Student: The target is a ferrous iron transporter FeoA-like domain-containing protein from Bacillota.

Target sequence: MGIPMNKLGRGRSATVLGLTAQGAFRNRLLDLGLVPGTSVERVMTSPAGDPVCYRIRGAMIALRSSDAACVRVQD

Starting nanobody sequence: QLQLVESGGGLVQAGGSMRLSCAASGSISNDVMGWHRQAPGKQRELVAAISKDDTMYDDSVKGRFTISRDNTKNTVYLQMNSLKVEDTAVYYCARIPSVYDPKDYWGQGTQVTVSS

Here is the predicted structure of the unmutated complex.
């Protein structure tokens, strides 16, 4: 259940459900704070697929849309 | 290793304008770059951010500040108009962390002082 995080609308918040990523890439996403139960907010939109900026626990991170799609969220 | 150097700060009267520059030591064309500020006794706050296709502004500066980027000069700008005393702060340029480089990169900061 849930949606890919790159489908979260600008200005919307959601709770991380889990990651579909594996291995080292999964660990890098976890290191950025994308842990199940964590709230994320999409603060910038890139319709052309450029890095998208999210707010997590008051800190900012940037992800490509394809990387953000590996994060499943409940909005 | 990316280095960021801010310039353009100084003293300005309320109602005035000022343009800050952030020169990067390498390409920033695909990065999300931000301007932050920290007033005395307050936490550092994001003021504006720019990606390849989009900009974002804190509500307190929307309509007064404009962030822009010149990729040929590896430089990010913050045009500040209609300045208020509460805009007084040290302004920092930053590259936002990503999966490719989770480390924050920050400049040394440039002081902006708005007098009444």

Tutor: Every structure and effect discussed here is predicted, and none comes from a measurement.

Student: Numbering straight along each chain, what do K52F and Y100R do to the nanobody?

Tutor: K52, in CDR2, has no lasting contact with the target, while Y100, in CDR3, rests against target R64. Predicted binding is essentially unchanged, so the parent sequence stays. F52 finds no partner, and R100 trades R64 for a backbone hydrogen bond to target R28, perhaps an even exchange.

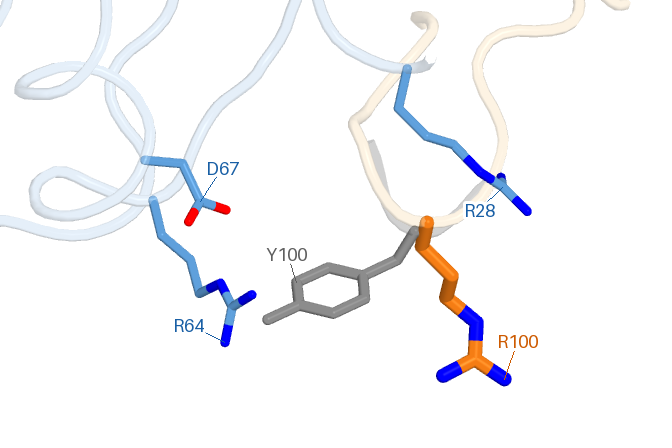
Y100R is shown with target R28, R64 and D67, with the old side chain gray, the new one orange and target residues blue. These views use one predicted model apiece and draw its polar contacts as dashes; the description keeps to bonds found in a majority of the models.

Student: What about S51T and D53E in CDR2?

Tutor: S51 grazes target M44, D50 and P51, and D53 hydrogen-bonds to target S46. The calculation has no real preference, and neither substitution is kept. T51 leans on P51 and binder D54 engages target P47 and A48, but E53 loses the hydrogen bond, so gains and losses may cancel.

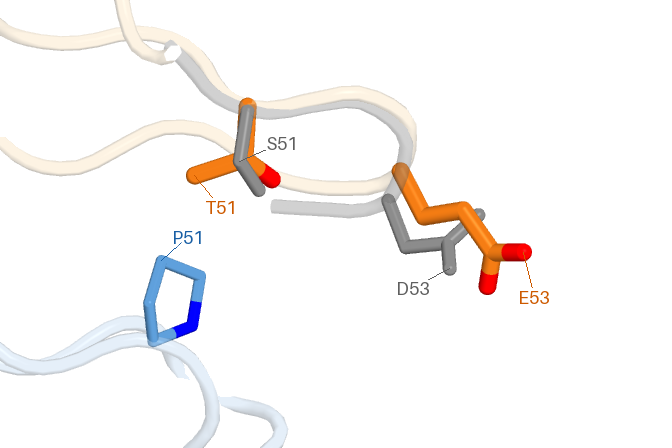
S51T and D53E appear near target P51, with the old binder laid onto the new pose.

Student: And N30L in CDR1?

Tutor: N30 makes no persistent contact. Predicted binding stays about level, and the parent sequence stands. Leucine doesn't engage the target either, which probably explains the indifference.

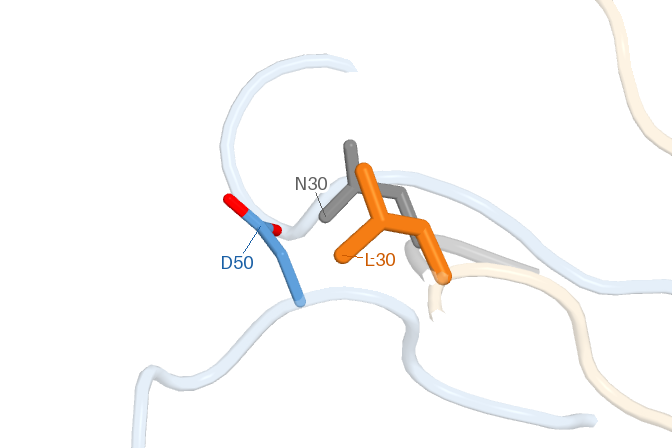
N30L is shown with target D50.

Student: What happens with D54R and Y100E?

Tutor: D54, in CDR2, only brushes target R10, M44 and T45, and Y100 lies against target R64. The modelled interface improves, and this mutant becomes the parent sequence. R54 meets target S46, while E100 forms a salt bridge with R64. Pairing opposite charges plausibly helps, though either substitution could be responsible.

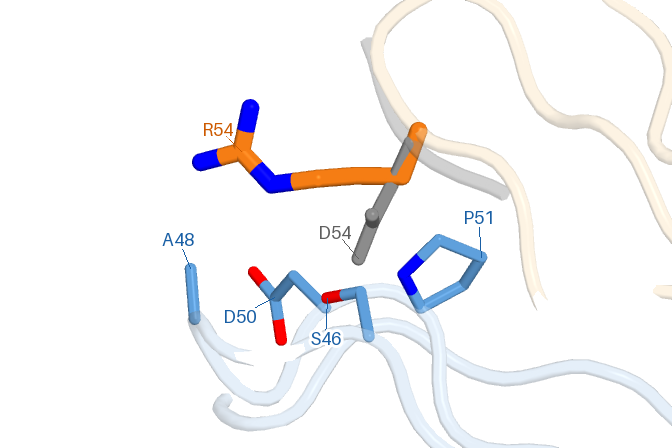
D54R appears with target S46, A48, D50 and P51, with the old binder laid onto the new pose.

Student: How about P97D and S98D in CDR3?

Tutor: The backbone of P97 hydrogen-bonds to that of target A62, and S98 lightly touches target L32 and A62. The calculation strongly disfavors this mutant. It cannot be placed reliably on the target, so its contacts are unknown. Two carboxylates may be costly beside such a nonpolar surface.

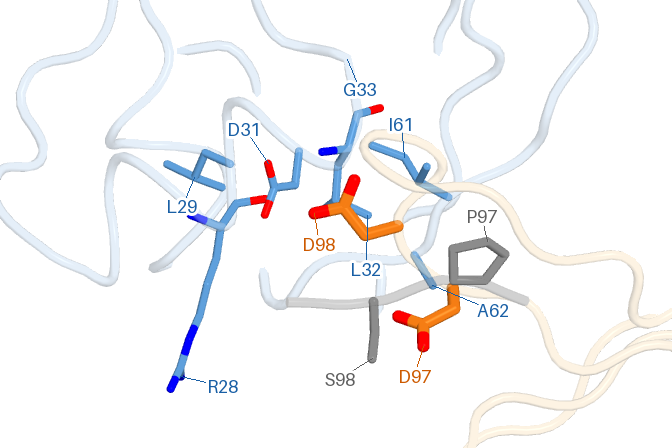
P97D and S98D are laid onto the earlier design's pose, near target D31, L32, I61 and A62.

Student: And P97N with S98L?

Tutor: The same backbone bond and light contacts are at stake. Predicted binding is greatly reduced, again with no dependable placement. These residues are neutral, so charge cannot explain both results. Both mutants lose proline, whose ring may hold the loop in shape, but position 98 changes too.

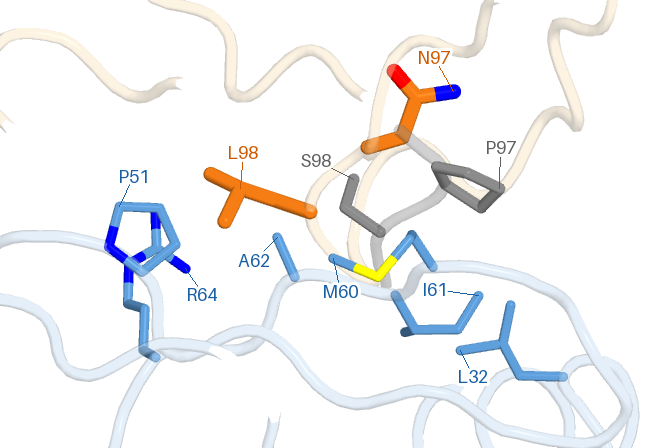
P97N and S98L are shown with target L32, M60, I61 and A62.

Student: What do S98T and D101Q do?

Tutor: S98 skims target L32 and A62, while D101 has no regular partner. The modelled interface improves markedly, and both substitutions enter the parent sequence. T98 settles against A62, Q101 stays free, and binder Y57 gains a backbone hydrogen bond to target R10. Threonine's extra methyl may fill a small gap, although removing the charge at 101 could also matter.

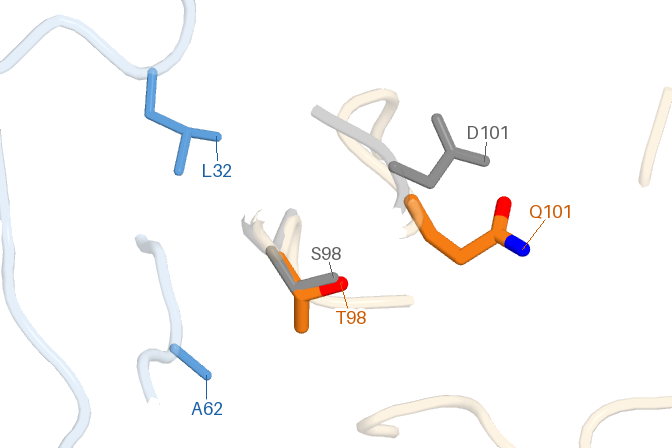
S98T and D101Q are shown with target L32 and A62.

Student: What about Y57D with I96V?

Tutor: Y57 has that bond to target R10, and I96, in CDR3, lies across target M60, I61 and A62. This pair is disfavored by the calculation. D57 loses the bond and merely grazes target M44. V96 keeps isoleucine's neighbors but, being a carbon smaller, may fill the space less well.

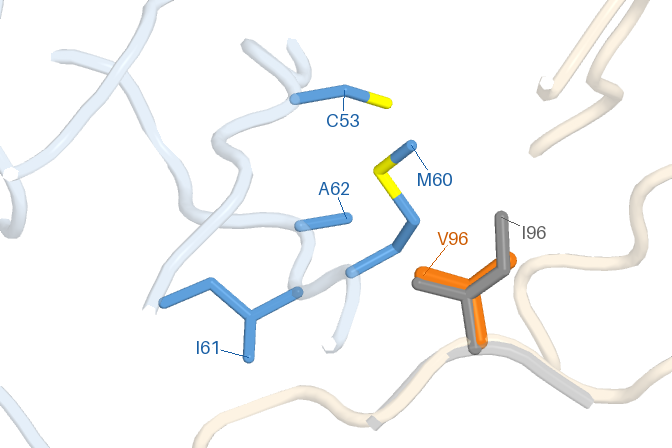
I96V is shown with target C53, M60, I61 and A62.

Student: And V32I with I96T?

Tutor: V32, in CDR1, touches target A62, and I96 covers target M60 to A62. The modelled interface deteriorates sharply. I32 contacts target P51 instead, while binder S51 and R54 lose hold of it. T96 reaches the same stretch as before, but its hydroxyl probably suits that nonpolar patch poorly, and the larger I32 may displace CDR2.

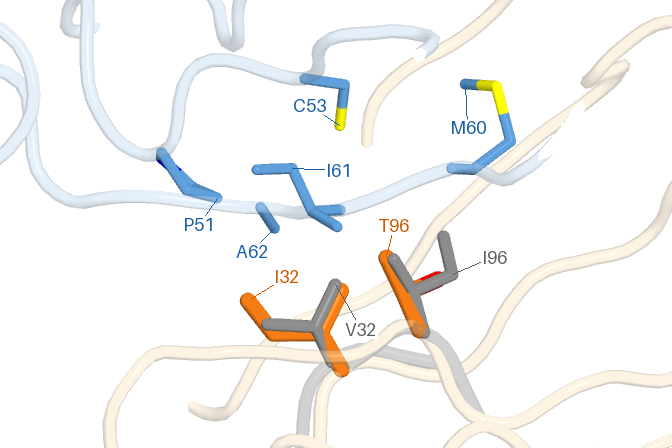
V32I and I96T are shown with target P51, M60, I61 and A62.

Student: What does I96Q do alone?

Tutor: It replaces the same isoleucine over target M60, I61 and A62. Predicted binding is severely reduced, and no trustworthy arrangement of the complex emerges. This isolates position 96, which appears to need a hydrophobic side chain rather than a flexible, polar amide.

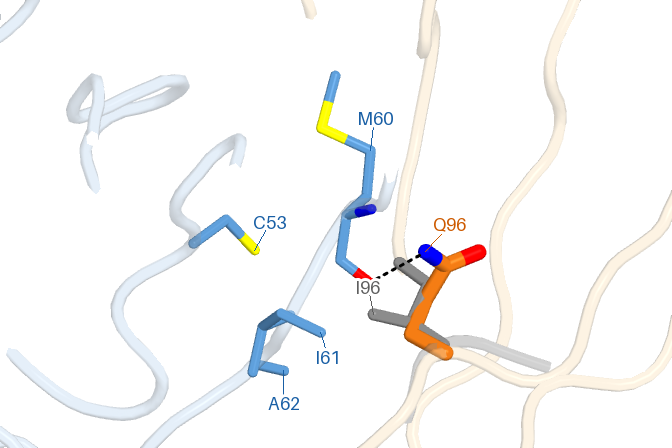
I96Q is shown with target C53, M60, I61 and A62.

Student: And D31S in CDR1?

Tutor: Binder D31 has no stable contact with the target. The calculation favors the substitution, so it joins the parent sequence. S31 has no partner either, and binder Y57 loses its bond to target R10, so the contacts don't explain the gain.

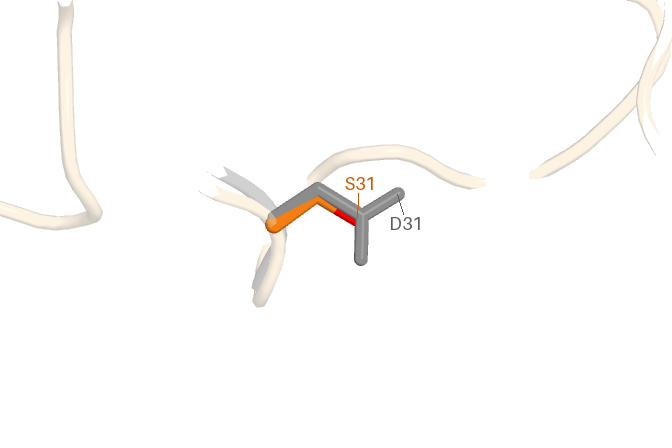
D31S is shown with no target residue close enough to draw.

Student: How do T98V and E100Y fare?

Tutor: T98 sits against target A62, and E100 pairs with target R64 while lying near the like-charged target D67. Predicted binding is reduced. V98 keeps the A62 contact, but Y100 rests on target R28. Losing the salt bridge is a likely cause, though threonine's hydroxyl may count too.

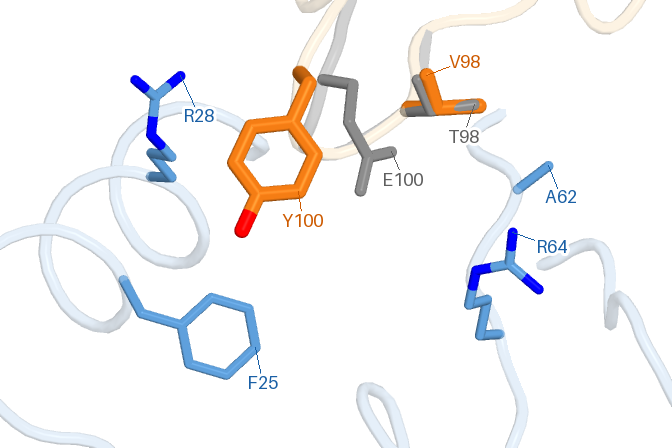
T98V and E100Y are shown with target F25, R28, A62 and R64.

Student: What about D58I and I96P?

Tutor: D58, in CDR2, brushes target R10 and M44, and I96 spans target M60 to A62. The mutant is heavily disfavored by the calculation. The nanobody shifts, I58 just reaches target R55, and P96 no longer touches A62. Proline may distort the backbone here while covering less of the patch.

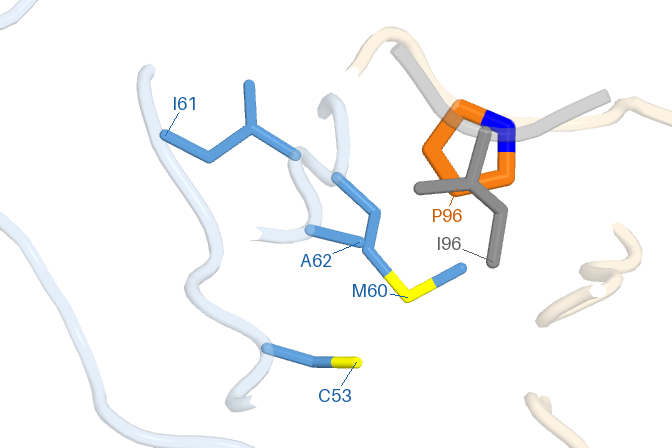
I96P is shown with target C53, M60, I61 and A62.

Student: And T98S with E100H?

Tutor: Again T98 contacts target A62 and E100 bridges to target R64. The modelled interface deteriorates. S98 only skims target L32 and A62, and H100 hydrogen-bonds to target R28. That bond probably cannot make up for the missing methyl and charge pair.

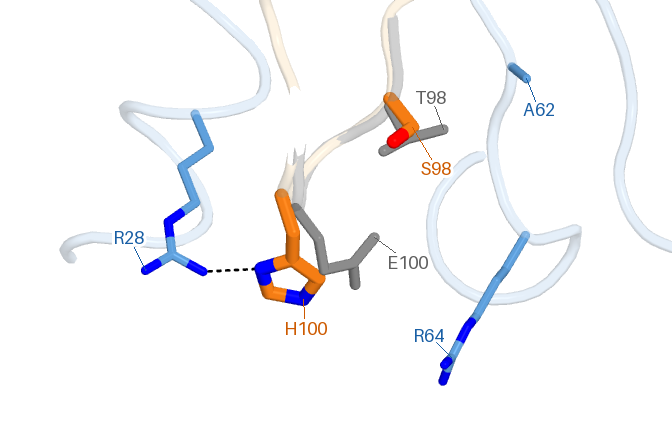
T98S and E100H are shown with target R28, A62 and R64.

Student: What follows from P97F and E100S?

Tutor: P97 supplies the backbone bond to target A62, and E100 the bridge to target R64. Predicted binding is much reduced. F97 keeps the bond and adds contacts with target L32, A59 and I61, while S100 engages nothing. The added nonpolar contact seemingly fails to repay the loss of proline's rigidity, the salt bridge, or both.

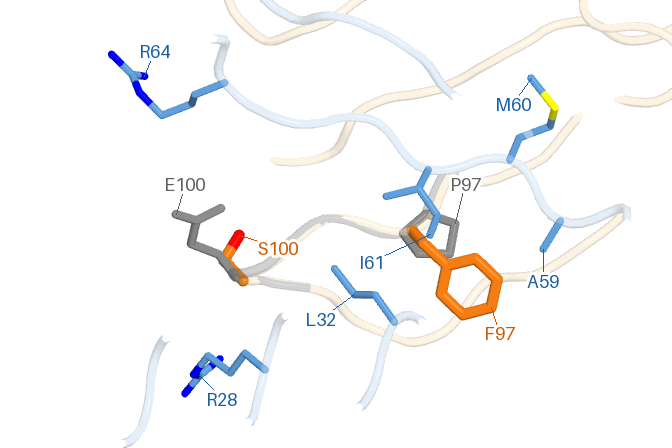
P97F and E100S are shown with target L32, A59, I61 and R64.

Student: What about V99F?

Tutor: V99, in CDR3, nestles against target F25 and R28. The calculation strongly disfavors the change. F99 retains both and adds target L29 and a backbone hydrogen bond to R28, so the contacts alone don't explain it. The ring may be too bulky beside this helix.

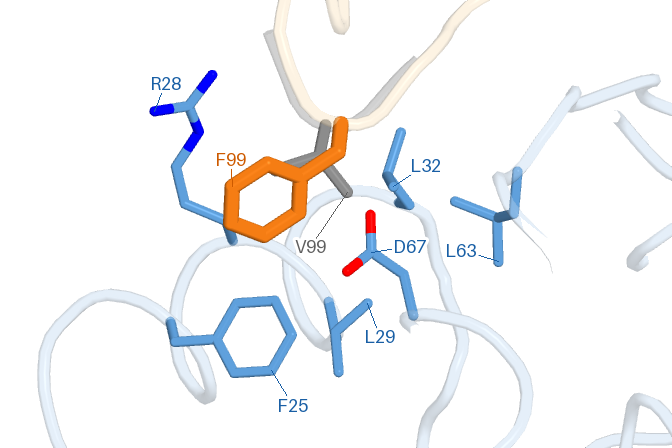
V99F is shown with target F25, R28, L29 and L32.

Student: And K52G with P102L?

Tutor: K52 has no consistent partner, and P102, in CDR3, scarcely reaches target L32. Predicted binding is improved, making this the parent sequence. L102 lies against target R28, D31 and L32, and binder R54 gains a hydrogen bond to the backbone of target D50. Leucine probably covers the helix better, while G52, without contacts itself, may let CDR2 adjust.

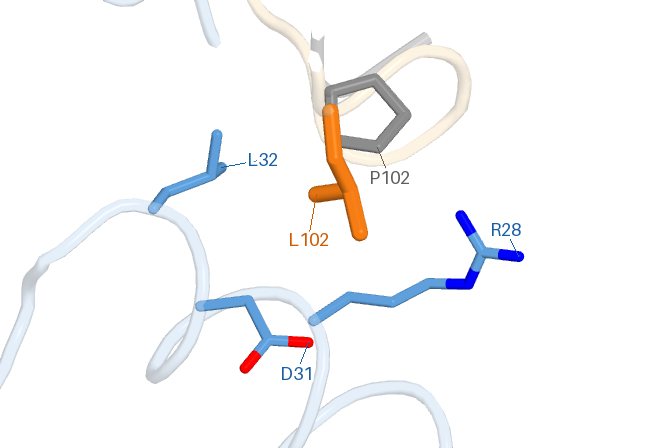
P102L is shown with target R28, D31 and L32.

Student: What do R54D and T98W do?

Tutor: R54 touches target A48 and holds target D50 through a salt bridge and that hydrogen bond, while T98 rests on target A62. The modelled interface deteriorates badly. The nanobody shifts, D54 pairs with target R10, and W98 spreads over target P51, A62 and R64. Binder V32 loses A62, and binder L46 loses target M44 and C53. Charge reversal, tryptophan's bulk, or both may force a poorer fit.

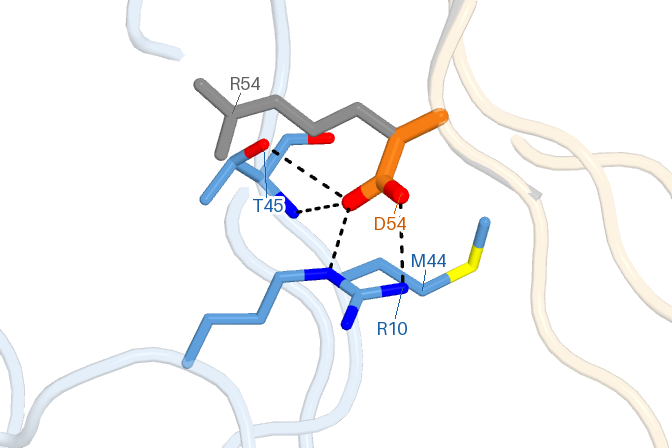
R54D appears with target R10, M44 and T45, with the old binder laid onto the new pose.

Student: Which design comes out best overall?

Tutor: The one carrying D31S, K52G, D54R, S98T, Y100E, D101Q and P102L. Its predicted binding is greatly improved over the start, and its interface is modelled with confidence.

Final sequence: QLQLVESGGGLVQAGGSMRLSCAASGSISNSVMGWHRQAPGKQRELVAAISGDRTMYDDSVKGRFTISRDNTKNTVYLQMNSLKVEDTAVYYCARIPTVEQLKDYWGQGTQVTVSS

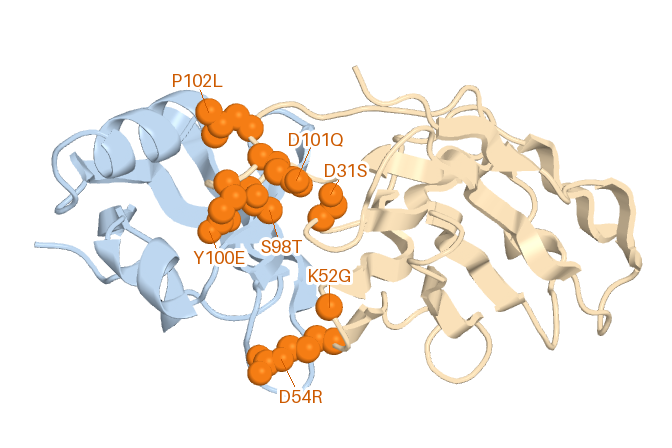
The final complex is shown with the target pale blue, the binder pale orange and side chains that differ from the start as orange spheres.

Student: So what does this target want from a binder?

Tutor: The predictions favor a CDR3 fitted closely to the target strand from M60 to A62. That means hydrophobic isoleucine at 96, proline at 97 with its backbone bond, and compact threonine at 98. Against the target helix bearing R28 and L32, they favor a small valine at 99 and leucine at 102. Binder L46 and M56 add nonpolar contact around target M44.

Around this core they favor complementary charges, with binder E100 facing target R64 and binder R54 facing target D50. Those two arrived together, and T98 and L102 each came with another substitution, so individual contributions remain uncertain.

The predictions argue against polar residues or proline at 96 and phenylalanine at 99. On the evidence of paired substitutions, they also discourage replacing P97, putting a bulky residue at 98, or giving up either of those salt bridges.